The starting design is a 112-residue nanobody that sits against a mostly helical patch of its target, an anti-sigma factor antagonist from Actinomycetes. All structures and outcomes here are computed, not measured, and real binding may differ.

Target sequence: MAHKISNSDFVSDSAELAGGTLTIATVSHGSIVALTVWGSIDLLTVPQLTEAVDEAVAGRPEGLIIDLTYTDFLSSVGMAALVNAHDAVLPSGGRFGVVAEGSSTARPIKLVGLDQTISLYATIEDALQALTEELAPATRRASA

Starting nanobody: EVQLVESGGGLVQAGGSLRLSCVASGIPSLSNYLAWYRQPPGNERDWVATITRVTTTYADSVKGRFTVSRDNAKNTLYLQMNSLEPEDTATYYCWDLYSAIWGQGTLVTVSS

Computed backbone of the complex, before any changes:
């Protein structure tokens, strides 16, 4: 067992993770949690995104952002995971956004019309600004 | 092979109702994102309504008149259309995230 899971297995797992896995960084911006995803989101890798989302949602964030800026590929199961993240946050009154630009992520999202349900932003800065404004006290009637 | 088949379209007078069905075959289950779109004659395809596991959302033009629902056991998405208006005339398409394909559509014509 030690030979099976020791240095060689960890290196192989890391190499497999680099070839068939995601790297996900979690950063909190106040009450907003941002997940930045590197790699390709497909049937084999999407469980890692789902786990990261479940962990983030367990903290009851007021906002959740999934940043696909560095994502190489987004499959239909990956888009289903984005819908699941959206559905996990909204019932508690939270806000949800996706950062995506380019042909591997934003284009598939737009082609299937998912951007009609999920807010799509070009940059993490745009998403943070928008969610921060949406989460500002709605009863703050400065403009009314 | 995955197929989506819309049905239930037809000619109806303004103020009337129709229920559209979209049956999916060749997949083990409907996805957590299902939607209706429509394409008015000579125009682009417009989003109508979306249903996820926990939410439904509607285009402003149909809100309060249309209701989307699903029957997972039958792999079927529904669109109940009430208080139909001539501007609702279009070919209606369903969409399922897993299949990522469009059916042939079902034509709804609303006359005054």
């Amino acid at each position: 067992m030690a030979h099976k899971i020791s240095n060689s297995d960890f290196v192989s797992d890391s190499a497999e993770l680099a070839g068939g896995t995601l790297t996900i960084a979690t950063v909190s911006h106040g009450s907003i949690v941002a997940l930045t995803v590197w790699g390709s989101i497909d049937l084999l890798t999407v469980p890692q995104l789902t786990e990261a989302v479940d962990e983030a949602v367990a903290g009851r964030p007021e906002g959740l952002i999934i940043d696909l800026t560095y994502t190489d590929f987004l499959s239909s199961v990956g888009m289903a995971a984005l819908v699941n993240a959206h559905d996990a946050v909204l019932p508690s009154g939270g806000r949800f956004g996706v950062v995506a630009e380019g042909s591997s992520t934003a284009r598939p999202i737009k082609l299937v019309g998912l951007d009609q349900t999920i807010s799509l932003y070009a940059t993490i800065e745009d998403a943070l600004q928008a969610l921060t404004e949406e989460l500002a006290p709605a009863t703050r009637r400065a403009s009314a | 092979e995955v197929q989506l088949v819309e049905s239930g379209g037809g000619l109806v007078q303004a103020g009337g109702s129709l229920r559209l069905s979209c049956v999916a075959s060749g997949i083990p289950s409907l996805s957590n994102y299902l939607a209706w779109y429509r394409q008015p004659p000579g125009n682009e395809r417009d989003w109508v309504a979306t249903i996820t596991r926990v939410t439904t959302t509607y285009a402003d033009s149909v809100k309060g008149r249309f209701t989307v629902s699903r029957d997972n056991a039958k792999n079927t998405l529904y669109l109940q259309m009430n208080s139909l208006e001539p501007e609702d005339t279009a070919t209606y398409y369903c969409w399922d995230l897993y299949s990522a394909i469009w059916g042939q559509g079902t034509l709804v014509t609303v006359s005054s």

Numbering runs sequentially along each chain, with no antibody scheme. In CDR1, N32 and Y33 both lean on target V83, with N32 hydrogen bonding to target N84 and Y33 to the backbone of target G113. In CDR2, T52, R53 and V54 gather around target D87. In CDR3, W95 meets target V112, L97 covers target M79 and A80, and Y98 rests on target V77. Framework residues Y37 and W47 reach the target's V112 backbone and Q116, respectively.

Each mutant is compared with the parent sequence, the best design so far.

## T52E

For the T52E mutant, we'd expect binding to be far weaker than the parent sequence's. The binder's T52 nestles against target V83 and hydrogen bonds to target D87, whereas the mutant has no reliable predicted placement. Glutamate probably clashes here, bringing a longer, negatively charged side chain up to an aspartate. T52 stays.

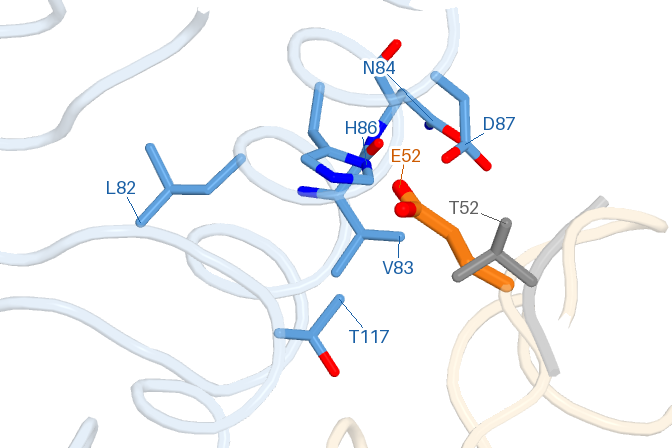
T52E laid onto the parent's pose, with the old side chain gray, the new one orange, and target residues including V83 and D87 blue. In every panel, a dashed line is a polar contact in that particular model; a bond that most other predictions lack is treated as absent in the text.

## T57N and A100P

With T57N and A100P, the binder is predicted to bind more strongly than the parent sequence. In CDR2, T57 only grazes target T117, but N57 forms a hydrogen bond with it. Position 100, in CDR3, makes no lasting target contact before or after. The binder's Y33 also gains a hydrogen bond to the backbone of target L114.

The amide's extra reach is a plausible explanation, though proline might help by stiffening its loop. The two effects can't be separated, and both mutations carry forward.

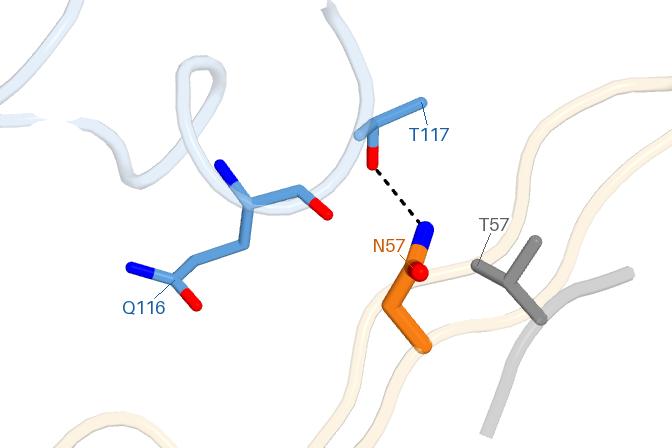
T57N beside target Q116 and T117.

## Y33N

Consider Y33N, which is expected to worsen binding sharply. The binder's Y33 lies against target V83, V112 and L114 and hydrogen bonds to the target backbone from V112 to L114. With asparagine, no convincing complex emerges. A small polar side chain probably can't span this nonpolar surface as the ring does, so Y33 stays.

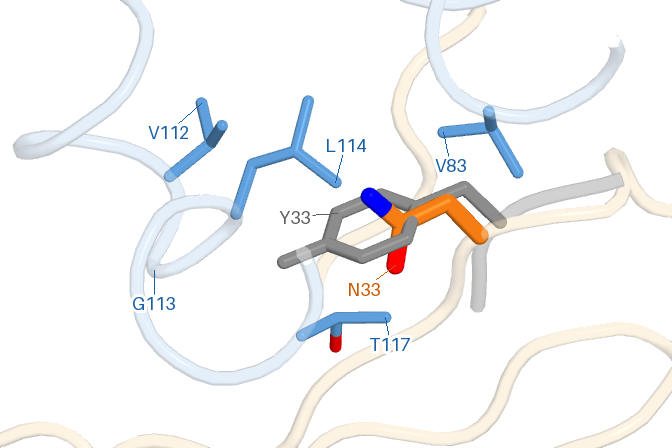
Y33N with target V83, V112, G113 and L114.

## T55L and N57D

For the T55L and N57D mutant, we'd expect much weaker binding than the parent sequence's. In the parent, CDR2's T55 touches target H86 and N57 bonds to target T117. The mutant's position on the target is uncertain. Leucine adds bulk, while aspartate replaces a hydrogen bond donor with a negative charge. Either could be responsible, and neither is kept.

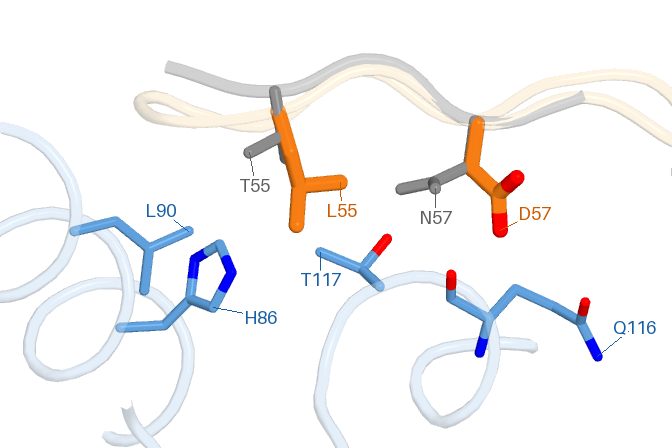
T55L and N57D laid onto the parent's pose, near target H86, L90, Q116 and T117.

## N32K and T52S

Carrying N32K and T52S, the binder is modelled as binding far more weakly. The parent's N32 fits against target A80 and V83, hydrogen bonding to the A80 backbone and to target N84, while T52 holds target V83 and D87.

The mutant settles into no dependable pose. Lysine may be too long for its spot, and serine keeps threonine's hydroxyl but loses a methyl group that may help with packing. Both mutations are dropped.

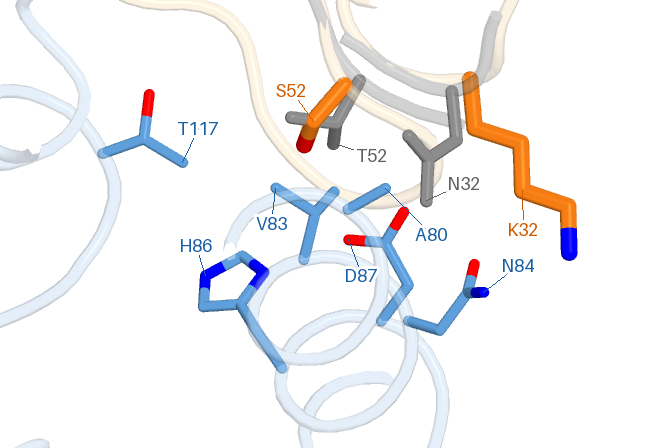
N32K and T52S laid onto the parent's pose, near target A80, V83, N84 and D87.

## T52N

Take T52N, which is predicted to reduce binding greatly. Where the binder's threonine engages target V83 and D87, asparagine leaves the docking unresolved. It is uncharged and can donate a hydrogen bond, so the result suggests that threonine's compact, branched shape matters too. The parent sequence is unchanged.

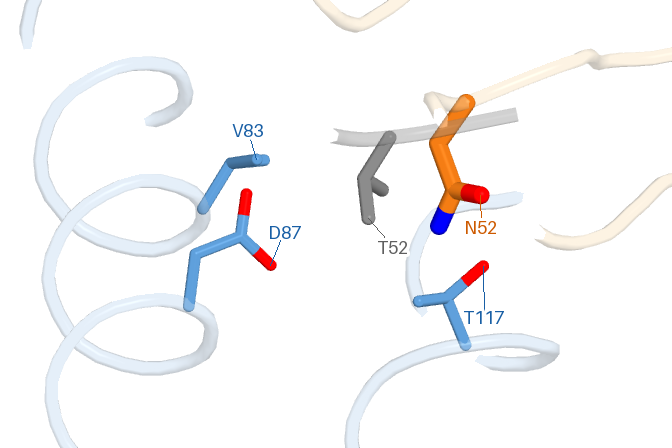
T52N with target V83, D87 and T117.

## L97Q

For L97Q, we'd expect binding to fall well below the parent sequence's. The binder's L97 sits on target M79 and A80, two nonpolar helix residues, and the mutant can't be placed with confidence. Glutamine's amide would probably give up water here without finding good partners in return. L97 is retained.

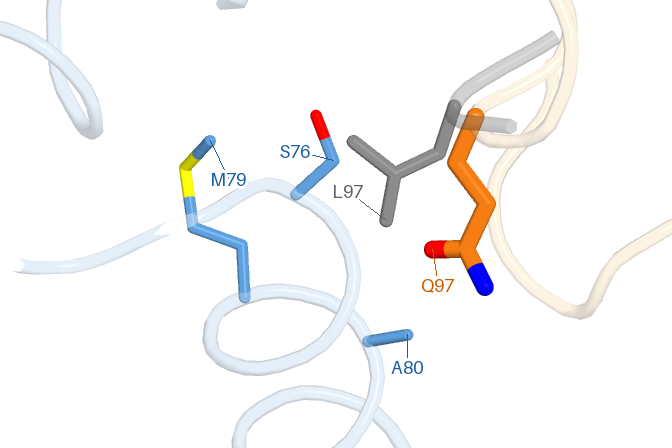
L97Q laid onto the parent's pose, beside target S76, M79 and A80.

## R53N and Y98F

With R53N and Y98F, the computed binding is stronger than the parent sequence's. Binder position 53 bonds to target D87 through its backbone, and that bond survives the swap. Y98 contacts target V77 and A80, and F98 keeps both while adding target S76. The binder's V54 also picks up target P91.

Losing the hydroxyl may help the ring settle against the helix, but R53N could contribute as well. Both mutations join the parent sequence.

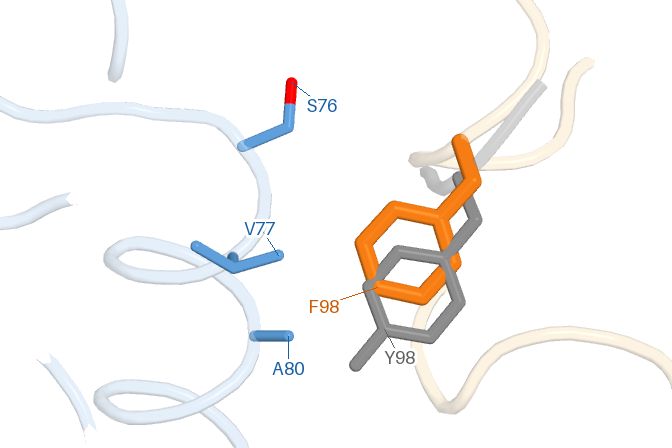
Y98F against target S76, V77 and A80.

## T52D and N53D

Consider T52D with N53D, a pair expected to weaken binding severely. In the parent, both T52 and the backbone of N53 hydrogen bond to target D87. The mutant yields no trustworthy arrangement. Two new carboxylates beside that aspartate make repulsion a likely cause, although each one's share is unknown. Neither is kept.

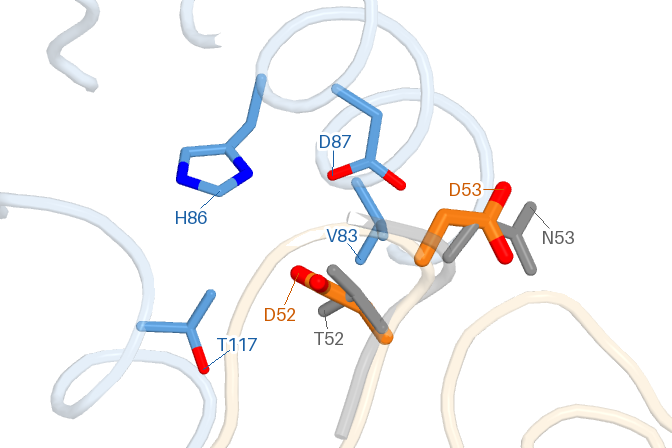
T52D and N53D near target V83, H86 and D87.

## N32M and T52Y

For the N32M and T52Y mutant, we'd expect far weaker binding than the parent sequence's. The parent's N32 bonds to target A80 and N84, and its T52 to target D87, but the mutant has no clear binding mode. Tyrosine may be too large for threonine's space, and methionine may fit poorly against the helix. The parent keeps both of its residues.

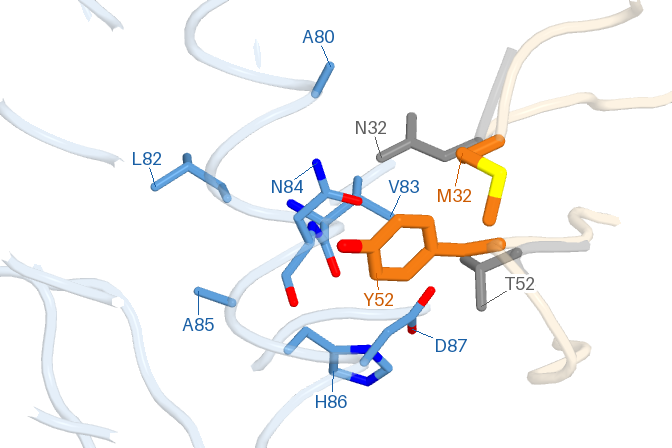
N32M and T52Y laid onto the parent's pose, near target A80, V83, N84 and D87.

## N32P

With N32P alone, the binder is predicted to bind more strongly than the parent sequence. Proline gives up asparagine's hydrogen bonds to the target's A80 backbone and N84, and simply rests against target A80, V83 and N84. Elsewhere, binder L97 gains contact with target V112, while binder V54 loses target P91.

Those hydrogen bonds appear to be dispensable. Proline's compact ring may fit the helix surface well, or hold CDR1 in a useful shape. N32P carries forward.

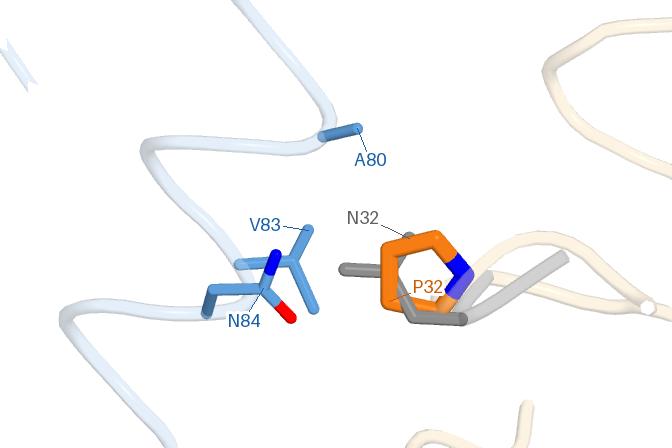
N32P against target A80, V83 and N84.

## L97D

Consider L97D, which is expected to worsen binding drastically. The binder's L97 now touches target S76, M79, A80 and V112, and the aspartate mutant finds no reliable seat. Burying a charge in this mostly nonpolar patch is probably costly. Together with L97Q, this points to a need for a hydrophobic side chain, and leucine stays.

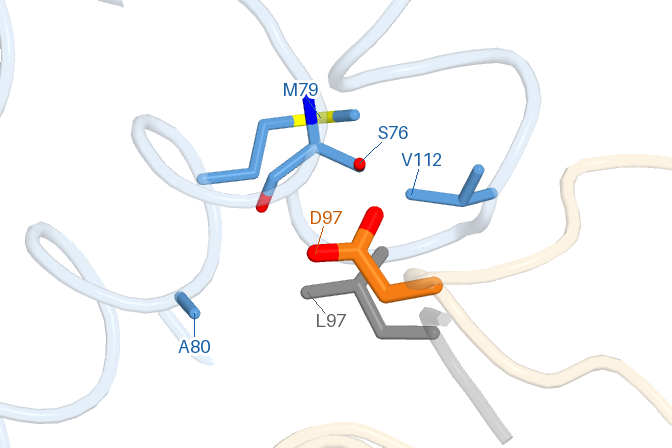
L97D with target S76, M79, A80 and V112.

## Y33E and T52V

For Y33E with T52V, we'd expect binding to be much weaker than the parent sequence's. The mutant's structure on the target is too uncertain to read contacts from. Glutamate removes the ring that covers target V83, V112 and L114. Valine mimics threonine's shape but has no hydroxyl to offer target D87. Either loss could explain the result, and both mutations are discarded.

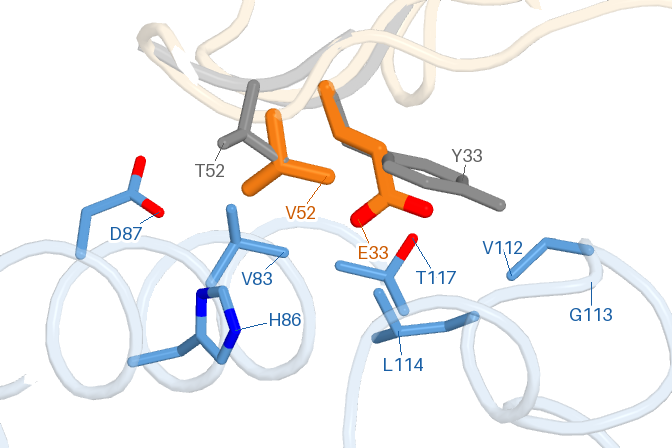
Y33E and T52V laid onto the parent's pose, near target V83, D87, V112 and L114.

## Y33F and F98Y

With Y33F and F98Y, the binder is predicted to bind about as strongly as the parent sequence. F33 loses tyrosine's hydrogen bonds to the target backbone and its contact with target V112, but lies against target V83, G113 and L114. Y98 touches target S76, V77 and A80, just as F98 does.

This suggests that the ring at position 33 matters more than its hydroxyl, though the two mutations could offset each other. With no clear gain, the parent sequence stands.

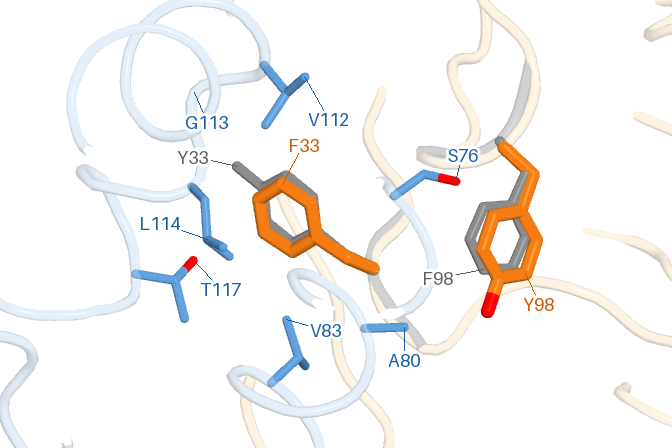
Y33F and F98Y, with the parent laid onto the mutant's pose, near target S76, A80, V83 and L114.

## F98L

Take F98L, which is expected to improve binding. Leucine meets the same target residues as phenylalanine, namely S76, V77 and A80, while the binder's neighbouring L97 lets go of target S76. The contacts don't explain the gain, although a smaller nonpolar side chain may sit more comfortably on the helix. F98L enters the parent sequence.

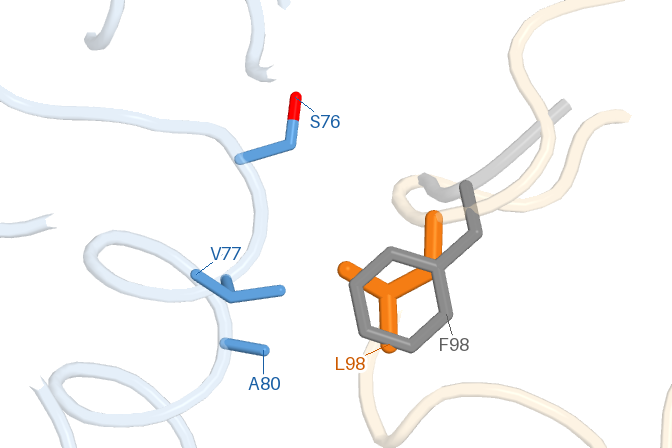
F98L, with the parent laid onto the mutant's pose, beside target S76, V77 and A80.

## T52N revisited

For T52N in the current parent sequence, we'd again expect far weaker binding. This time there is a pose to inspect: like threonine, N52 touches target V83 and hydrogen bonds to target D87, and it also presses against D87. Nearby, the binder's T55 loses contact with target H86.

Such modest changes hardly account for so large a drop, though asparagine may disturb how CDR2 sits. Preserving a hydrogen bond doesn't guarantee an equivalent fit, and T52 stays.

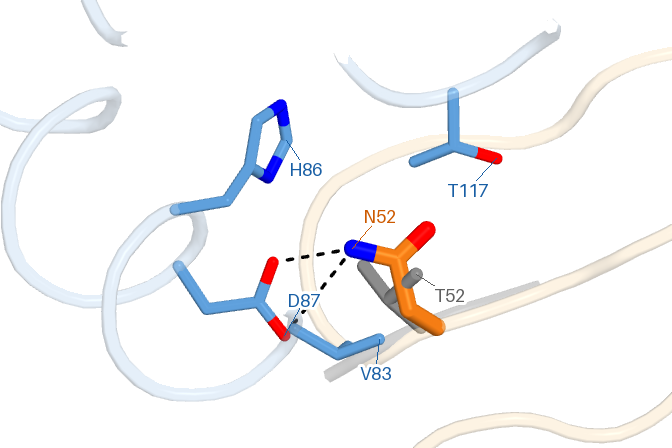
T52N with target V83, H86, D87 and T117.

## L98Q

With L98Q, the binder is modelled as binding much more weakly than the parent sequence. Leucine contacts target S76, V77 and A80, of which glutamine keeps only A80. The binder shifts on the target, and its P100 comes to touch target S76. A polar amide seems a poor replacement for a leucine or an aromatic ring here, so L98 is kept.

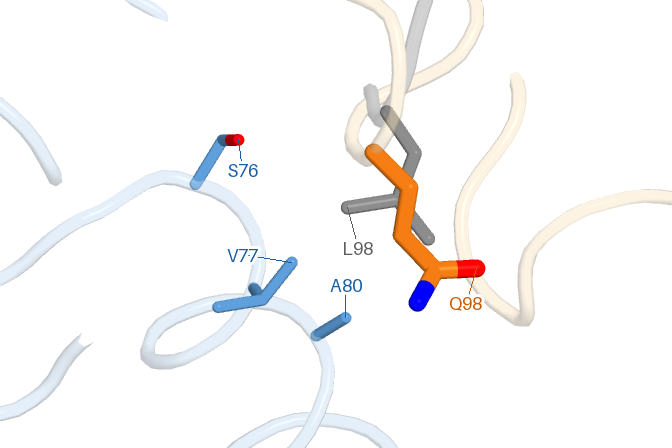
L98Q beside target S76, V77 and A80.

## The resulting design

The best design overall is the one reached with F98L. Relative to the start it carries N32P, R53N, T57N, Y98L and A100P. It is predicted to bind far better than the starting nanobody, and its interface is modelled with confidence.

Final nanobody: EVQLVESGGGLVQAGGSLRLSCVASGIPSLSPYLAWYRQPPGNERDWVATITNVTTNYADSVKGRFTVSRDNAKNTLYLQMNSLEPEDTATYYCWDLLSPIWGQGTLVTVSS

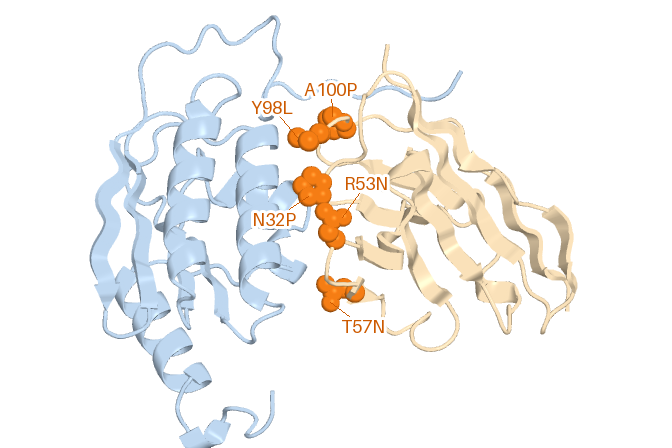
The whole final complex, with the target pale blue, the binder pale orange, and side chains that differ from the start as orange spheres.

## What this target wants

The predictions favor nonpolar cover along the target's helical surface from S76 to N84 and across to its V112 and L114. On the binder, that means a compact proline at 32, an aromatic ring at 33, and leucines at 97 and 98, where leucine does better than phenylalanine. The binder's W95 adds contact with target V112, though no mutant tests it.

The favored polar contacts centre on target D87, which is held by the binder's T52 and the backbone of its residue 53. Threonine is the residue to keep at 52, since every mutant that replaces it, alone or in a pair, is predicted to bind far more weakly. Binder T55 against target H86 and an asparagine at 57 bonding to target T117 round out this side, with support only from paired mutations.

The predictions argue against negative charge near target D87, against losing the ring at binder position 33, and against trading the leucines at 97 and 98 for polar side chains such as glutamine.